Target, the UPF0284 protein Ple7327_0359 from Cyanophyceae: MIQIYTEIERGQKWIEKYQKCRPVFACMLGFTATGLISGISAAGATPNDRKHTAIADAEFLINGSQFPPKYPLPPLTVGASPVFISRAVVETLNIPVYLFNAGLPYPPAVPFIDLGGIPANCLTSGKALPLETVRHLFAQGMKWGEKLATEVLDSYLILGECVVGGTTTALAILTGLGIEAAGKVNSSHPQCNHAQKWSVVREGLEKAGCSSRIDPFTLVAAVGDPMQIVVAGMAIAASRQVGVMLAGGTQMLAVYALMQAIIQHLDKPVNLEQIVVGTTRWVAEDPTGDTVGLAVAIANAPLLATQLSFANSSYPQLQAYERGYVKEGVGAGGCAIAAYLYQNWINERLVGAIEALIESYYKK

Starting design, a 73-residue minibinder: MDLFDEVRDLLEEQNIRVPGFENDEDIDEISFDDDDLPDDLSFESIGRKGGYFLLRFRDPDTGEIYYLRFKIR

Structure prediction before any mutation:
Amino acid sequence: MIQIYTEIERGQKWIEKYQKCRPVFACMLGFTATGLISGISAAGATPNDRKHTAIADAEFLINGSQFPPKYPLPPLTVGASPVFISRAVVETLNIPVYLFNAGLPYPPAVPFIDLGGIPANCLTSGKALPLETVRHLFAQGMKWGEKLATEVLDSYLILGECVVGGTTTALAILTGLGIEAAGKVNSSHPQCNHAQKWSVVREGLEKAGCSSRIDPFTLVAAVGDPMQIVVAGMAIAASRQVGVMLAGGTQMLAVYALMQAIIQHLDKPVNLEQIVVGTTRWVAEDPTGDTVGLAVAIANAPLLATQLSFANSSYPQLQAYERGYVKEGVGAGGCAIAAYLYQNWINERLVGAIEALIESYYKK
Amino acid sequence: MDLFDEVRDLLEEQNIRVPGFENDEDIDEISFDDDDLPDDLSFESIGRKGGYFLLRFRDPDTGEIYYLRFKIR
């Protein structure tokens, strides 16, 4: 149920260490106005709908299907939200959930931890966030990483995200760090809009005057999003005591690269042997990008992926993942990995739990 | 003592936001596992069970677990 794509020995050692361990799931909610650019993301029908994607997913992650939502998930059309994967796992396995607001335009309709961030401006402005906000969010990430590590004990922390347009801000961070990432990033659609993403990123980096030796905090302030810096801080701090799974594709590879730049910049202690990137097979093997090549390019980030398959699902909206729709989000890949590590869930068991949750939510 | 005020202070100290917790009128029911809130509780998780939000806390000195349960109107 898990394949290791890069750094095989590190990945295998990590998997063996955390067998039968119940993790904690921390989900970072953020916003970038980059996600409102026409055509940049497949999420949400309108730009205004995209402002609510994260809070709808957050609400479902906490409430499940048992309560009328204030911000409902969209109707089942092409693809089901990846939050169904995450919720099916955390609900069934009683995985503790932490919900963090790193910078949303609207708060979720469930309890959350407020990190004191703000929504990011479009990265084309070259002024995504105030530098003081970036430094504050990093400090909050470090603080909570230390705190969560004491709660996790001899297990690991799953760090998930929900940021519409986040693959474009990820491309901006990777490019600003000098990593050849254009054409390698993922999208939630079978056709990736690489040219548009590159045009947006080039504009933002040029407007900000970014050089290849830029201070990582200044880079995030110029073209990043609030999730990136929080997760980077959290991973650095938590890795000193416990395992860390950066649950995502391109966005978490960008966080991995950002984390390494920050470590070098500040000379911060970190335990890289404790950190892996965990995603879905649809991201790791995405023919419209080069996720493996990107992981190698960012100092050999260890890349794991669940082998979860929806090929035999009775829901066309889950089968759509096999056709390159949706692919990842809300920590879905990491949660699927955890279901295998913790209780040896095979594909049919995980798919069954996901389908039951979709049926409960949409059939009421 | 007012349990609502003690809970509000605990939530503010931990930077936890609860929709509708701005005053007593937005809360249908509230309970805490103990009549007196221990000092220095550590927030652990958010959950939902039986119509209630459940906030789990741990006393870092003793390891004891406490639940705050509430229902929002």

The site was built around a target strand, Val97 to Leu99, and a loop running from Pro108 to Leu115. In the starting design, the binder's first strand lay along the target strand, with backbone hydrogen bonds from Phe43 and Glu44 to target Tyr98 and from Ile46 to target Val97. A binder loop spanning Asn15 to Pro19 followed the target loop, where binder Arg17 formed a salt bridge with Asp114. Several hydrophobic binder side chains gathered around target Pro111. On the flanks, binder Arg48 reached target Asn63 and Phe67, and binder Arg58 paired with target Glu151.

All structures and binding outcomes here were computed, and none was measured. Each round applied a mutation to the incumbent, the best design up to that point, and was compared with it.

Round 1 tested Pro19→Ser in the binder loop, where the proline rested against target Ala109 and Val110. Predicted affinity was lower, and the starting design was kept. The model could not place the mutant on the target with confidence, so there were no new contacts to read. Proline both stiffens a loop and offers a nonpolar ring, and serine may have fallen short on either count.

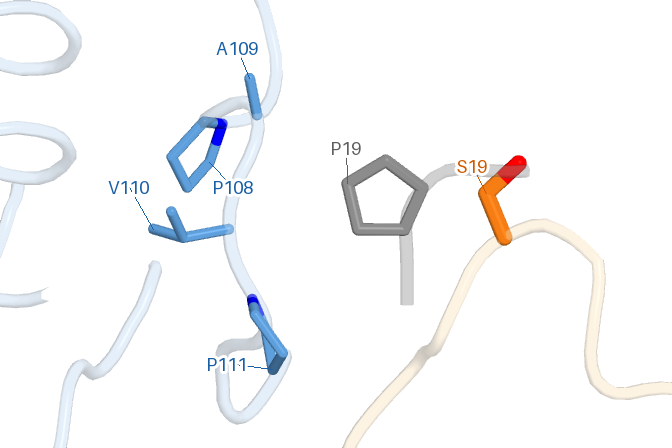
Pro19→Ser beside target Ala109, Val110 and Pro111, with the old side chain in gray, the new one in orange and target residues in blue. Dashes in these pictures mark polar contacts in a single prediction; some don't hold up in repeat predictions, and the text doesn't count them.

Round 2 made Arg48→His in the first strand. The arginine hydrogen-bonded to target Asn63 and lay against both that residue and Phe67. The mutant was predicted to bind more weakly and was dropped. Its position on the target was also uncertain. Histidine is shorter and usually uncharged, so it plausibly could not match arginine's reach to the asparagine or its contact with the aromatic ring.

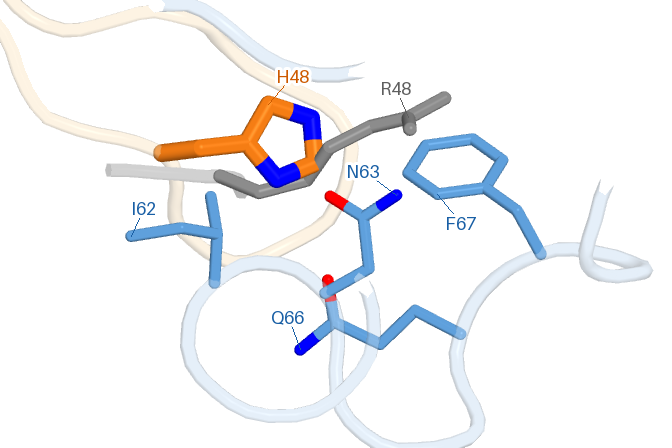
Arg48→His with target Ile62, Asn63, Gln66 and Phe67.

In round 3, Ile16→Gln replaced a loop residue that only grazed target Phe112 and Ile113. Predicted affinity fell, leaving the incumbent unchanged. No reliable bound arrangement emerged, and such light contacts did little to explain the loss. The isoleucine may have helped hold the binder's own loop in shape.

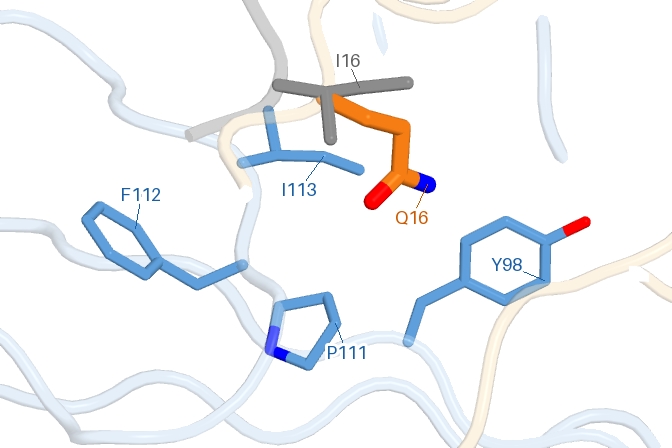
Ile16→Gln near target Tyr98, Pro111, Phe112 and Ile113.

Round 4 introduced Glu44→Val in the first strand. The glutamate made a backbone hydrogen bond to target Tyr98, while its side chain sat against target Glu151, another negative charge. This design was predicted to bind much more tightly and became the incumbent. Valine kept the backbone bond and no longer touched Glu151. Relief of charge repulsion was the likely reason, perhaps helped by valine's preference for β-strands.

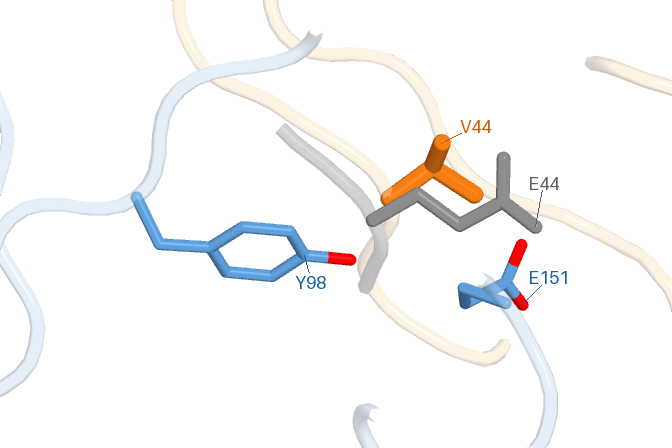
Glu44→Val with target Tyr98 and Glu151.

Round 5 tried Phe53→Leu in the second strand, where the ring packed against target Ile62, Val110 and Pro111. Predicted affinity was far lower, so Phe53 stayed. Leucine reached only Pro111, and the backbone bond between binder Ile46 and target Val97 disappeared. The smaller side chain probably underfilled this hydrophobic patch and let the neighbouring strand shift.

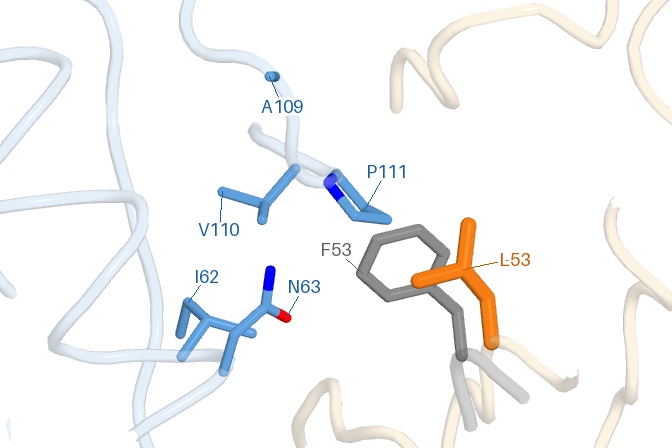
Phe53→Leu among target Ile62, Asn63, Val110 and Pro111.

Round 6 returned to the loop with Asn15→Gln. The asparagine was attached to the target only by a backbone-to-backbone hydrogen bond with Asp114. A large rise in predicted affinity followed, and the mutation was carried forward alongside Val44. Glutamine kept that bond, added another to the Asp114 backbone, hydrogen-bonded to target Gln140, Lys143 and Trp144, and packed against the tryptophan. The extra methylene apparently brought the amide within range of a helix that asparagine had been too short to engage.

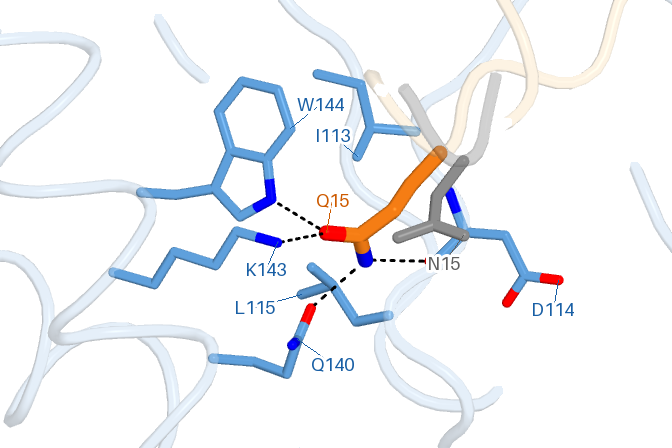
Asn15→Gln with target Asp114, Gln140, Lys143 and Trp144.

Round 7 tested Phe53→Tyr, adding a hydroxyl to the ring that contacted target Ile62, Val110 and Pro111. The variant was predicted to bind more weakly and was not kept. Tyrosine hydrogen-bonded to target Asn63 and still covered Val110 and Pro111, but lost Ile62. Elsewhere, binder Arg58 settled against target Glu151, while binder Ser42 lost its hydrogen bond to that residue. Both leucine and tyrosine had given up Ile62, which suggested that the patch suited a full-sized, entirely nonpolar ring and that a new hydrogen bond did not make up the difference.

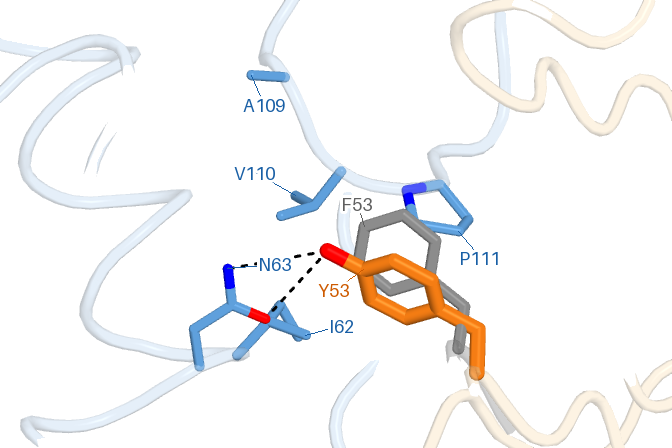
Phe53→Tyr among target Ile62, Asn63, Val110 and Pro111.

Round 8 made Ser45→Leu, in the middle of the first strand, where serine touched target Pro96. Predicted affinity dropped sharply, and serine was retained. Leucine still touched Pro96, but the backbone bonds on either side, from binder Phe43 to target Tyr98 and from binder Ile46 to target Val97, were gone. Binder Arg48 also lost contact with target Ile62. The bulky hydrophobic side chain seemed to have wedged the paired strands apart.

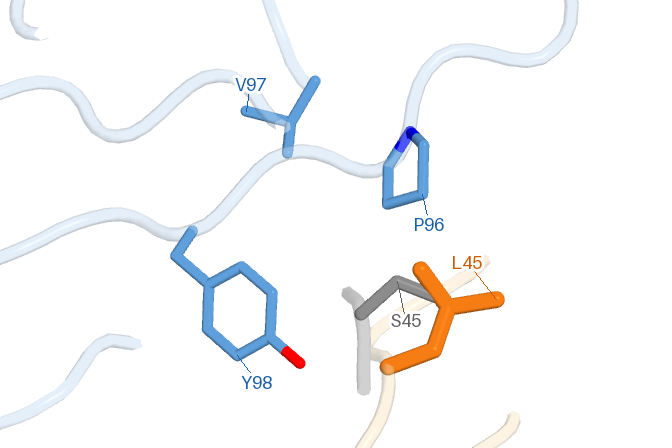
Ser45→Leu beside target Pro96, Val97 and Tyr98.

In round 9 the mutation was Phe43→Ile. This first-strand phenylalanine had a backbone bond to target Tyr98 and packed against Tyr98 and Ile113. The result was a higher predicted affinity, and Ile43 joined Gln15 and Val44 in the incumbent. Isoleucine preserved both interactions with Tyr98 and exchanged Ile113 for target Trp144, although binder Ser42 lost its hydrogen bond to target Glu151. A compact, β-branched side chain may have fitted between the target's aromatic rings more comfortably while also favoring the strand conformation.

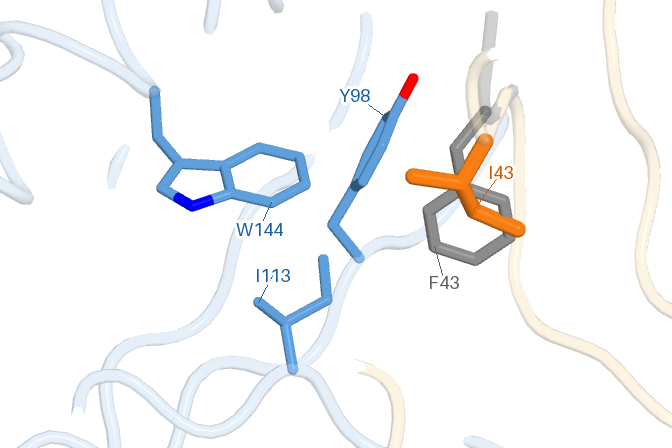
Phe43→Ile with target Tyr98, Ile113 and Trp144.

Round 10 placed Gly50→Asp in a binder loop that just brushed target Phe67. Predicted affinity was essentially unchanged, and the incumbent stood. Aspartate made the same marginal contact, and binder Pro19 picked up packing against target Phe112. The position was probably too peripheral for the added charge to matter.

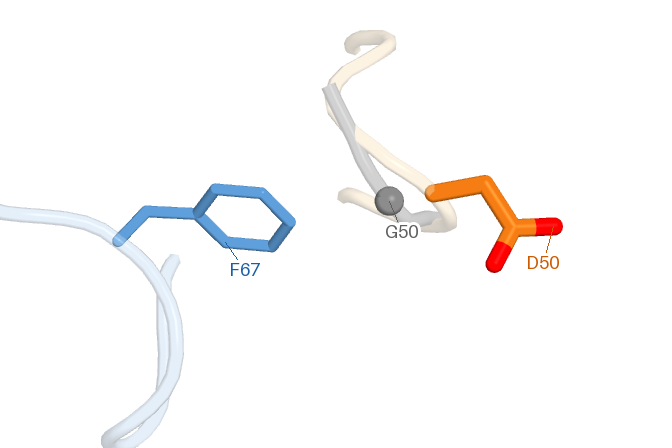
Gly50→Asp near target Phe67.

Round 11 tested Asp34→Pro at a loop position with no consistent contact with the target. The mutant was predicted to bind about as tightly as the incumbent and was not adopted. Proline stayed clear of the target too, while contact with target Ile62 passed from binder Ile46 to binder Phe53. This loop appeared to tolerate a stiffer, uncharged residue without much consequence for the interface.

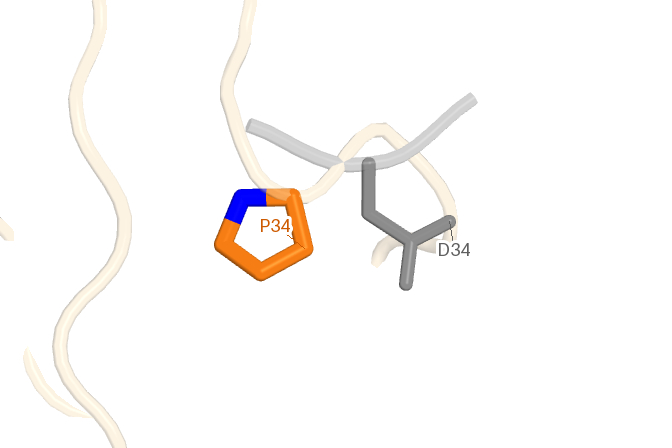
Asp34→Pro, with no target residue close enough to be drawn.

Round 12 made Ile46→Met in the first strand. The isoleucine packed against target Ile62, Pro111, Phe112 and Ile113, and its backbone paired with Val97. There was no real change in predicted affinity, so Ile46 remained. Methionine kept the backbone bond and the contacts with Phe112 and Ile113, but traded Ile62 and Pro111 for Tyr98 and Leu99. Binder Pro19 also gained contacts with target Pro107 and Phe112. A flexible nonpolar chain seemed able to find a different but equivalent fit in this pocket.

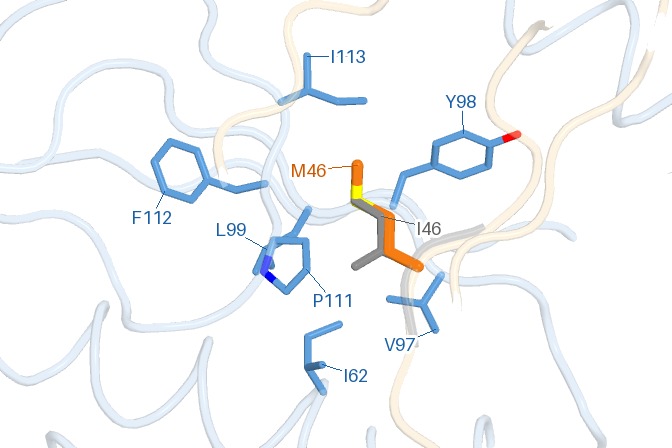
Ile46→Met surrounded by target Ile62, Tyr98, Leu99, Pro111, Phe112 and Ile113.

Round 13 revisited the serine that touched target Pro96, with Ser45→Asp. Predicted affinity held about level, and the incumbent was kept. Aspartate maintained the Pro96 contact and added a hydrogen bond to the backbone of target Val97, whose benefit may have been offset by the cost of partly burying a charge. Set beside the leucine result, this suggested that short polar side chains could sit next to the paired strands without disturbing them.

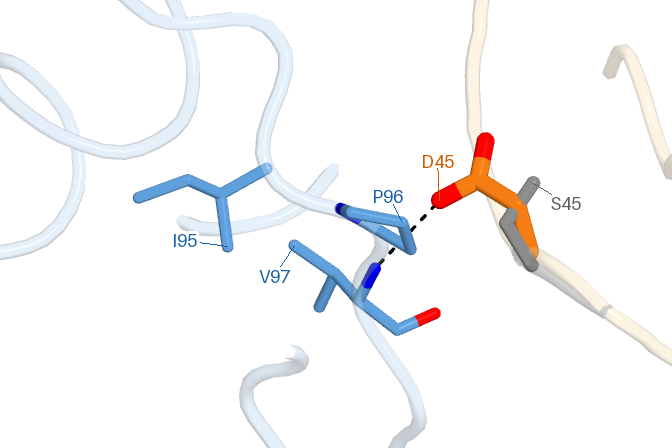
Ser45→Asp beside target Ile95, Pro96 and Val97.

Round 14 tried Gln15→Phe. The glutamine hydrogen-bonded to the backbone of target Asp114 and to Gln140, Lys143 and Trp144, and leaned on the tryptophan. With phenylalanine the design was predicted to bind more weakly, so Gln15 stayed. Only the backbone-to-backbone bond with Asp114 survived, just as with the original asparagine. The site evidently called for both reach and polarity, since neither a shorter amide nor a large nonpolar ring engaged the helix.

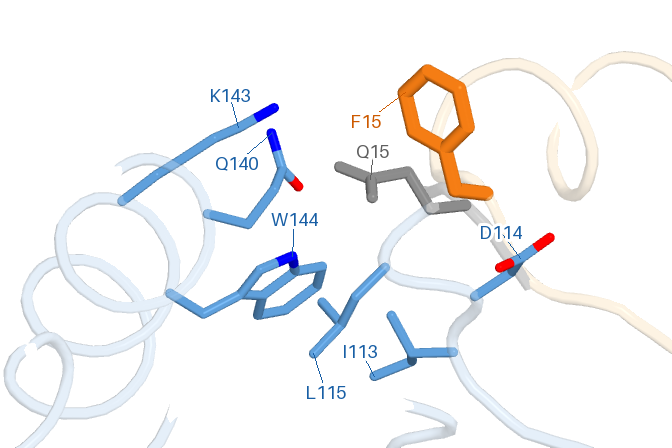
Gln15→Phe with target Asp114, Gln140, Lys143 and Trp144.

Round 15 introduced Ile46→Tyr at the position that packed against target Ile62, Pro111, Phe112 and Ile113 and paired with Val97. Predicted affinity was much lower, and the mutation was discarded. Tyrosine kept Ile62 and Pro111 and hydrogen-bonded to the backbone of target Leu99, but lost Phe112, Ile113 and the Val97 bond. Binder Ser45 also came away from target Pro96, and binder Leu55 from Pro111. A pocket that had accepted flexible methionine probably could not take a rigid, polar-tipped ring without displacing the strand.

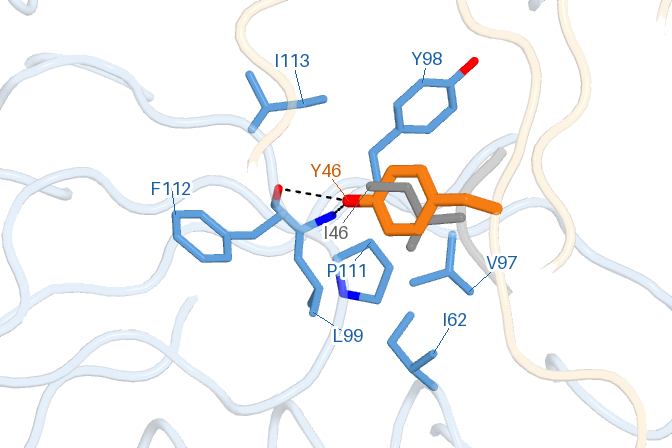
Ile46→Tyr surrounded by target Ile62, Val97, Leu99, Pro111, Phe112 and Ile113.

Round 16 tested Ile43→Tyr, where isoleucine made a backbone bond to target Tyr98 and packed against Tyr98 and Trp144. The variant was predicted to bind more weakly, and Ile43 was retained. Tyrosine kept the Tyr98 interactions but touched Ile113 in place of Trp144, as phenylalanine had, and binder Ile46 lost its backbone bond to target Val97. Both aromatic residues trailed isoleucine here, consistent with a preference for a smaller branched side chain that could meet Trp144.

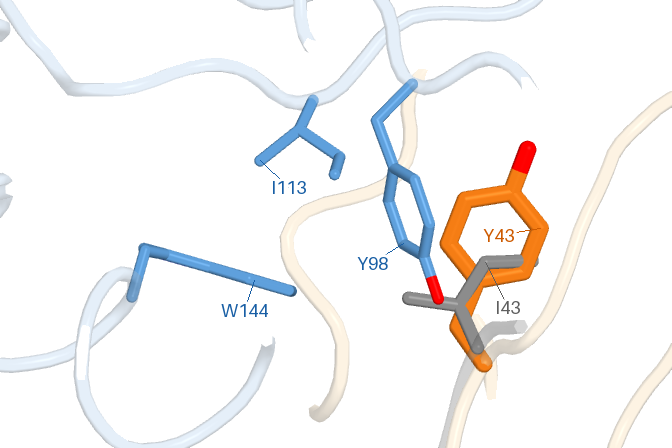
Ile43→Tyr with target Tyr98, Ile113 and Trp144.

The best design overall carried Asn15→Gln + Phe43→Ile + Glu44→Val. Its modelled interface was confident, and it was predicted to bind far more tightly than the starting design.

Final design: MDLFDEVRDLLEEQQIRVPGFENDEDIDEISFDDDDLPDDLSIVSIGRKGGYFLLRFRDPDTGEIYYLRFKIR

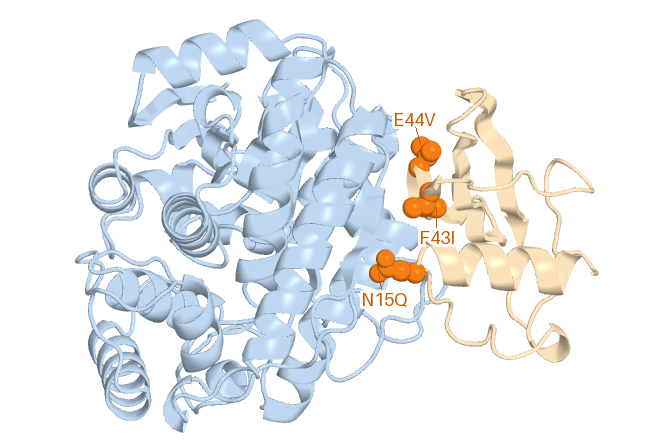
The whole final complex, with the target in pale blue, the binder in pale orange and the side chains that differ from the start as orange spheres.

Taken together, the predictions favored a binder whose first strand stayed paired with target Val97 and Tyr98; every large loss in predicted affinity came with loss of the Val97 backbone bond. Along that strand, they favored a compact hydrophobic residue at binder position 43 against target Tyr98 and Trp144, and uncharged valine at 44 near target Glu151. Position 45 suited a short polar residue, and 46 took isoleucine or methionine. The target's hydrophobic patch of Ile62, Val110 and Pro111 was best covered by binder Phe53, with binder Val18 and Leu55 also resting on Pro111.

Around this core, the predictions favored glutamine at binder position 15, long and polar enough to link target Asp114 with Gln140, Lys143 and Trp144. They also favored keeping binder Ile16, Pro19 and Arg48, though only one replacement was tried for each and the reasons remained uncertain. The salt bridges from binder Arg17 to target Asp114 and from binder Arg58 to target Glu151 were present in the final design but untested, and the mutations at positions 34 and 50 made little difference. The choices to avoid were a negative charge at 44, a bulky hydrophobic residue at 45, aromatic rings at 15, 43 or 46, and a smaller or more polar side chain at 53.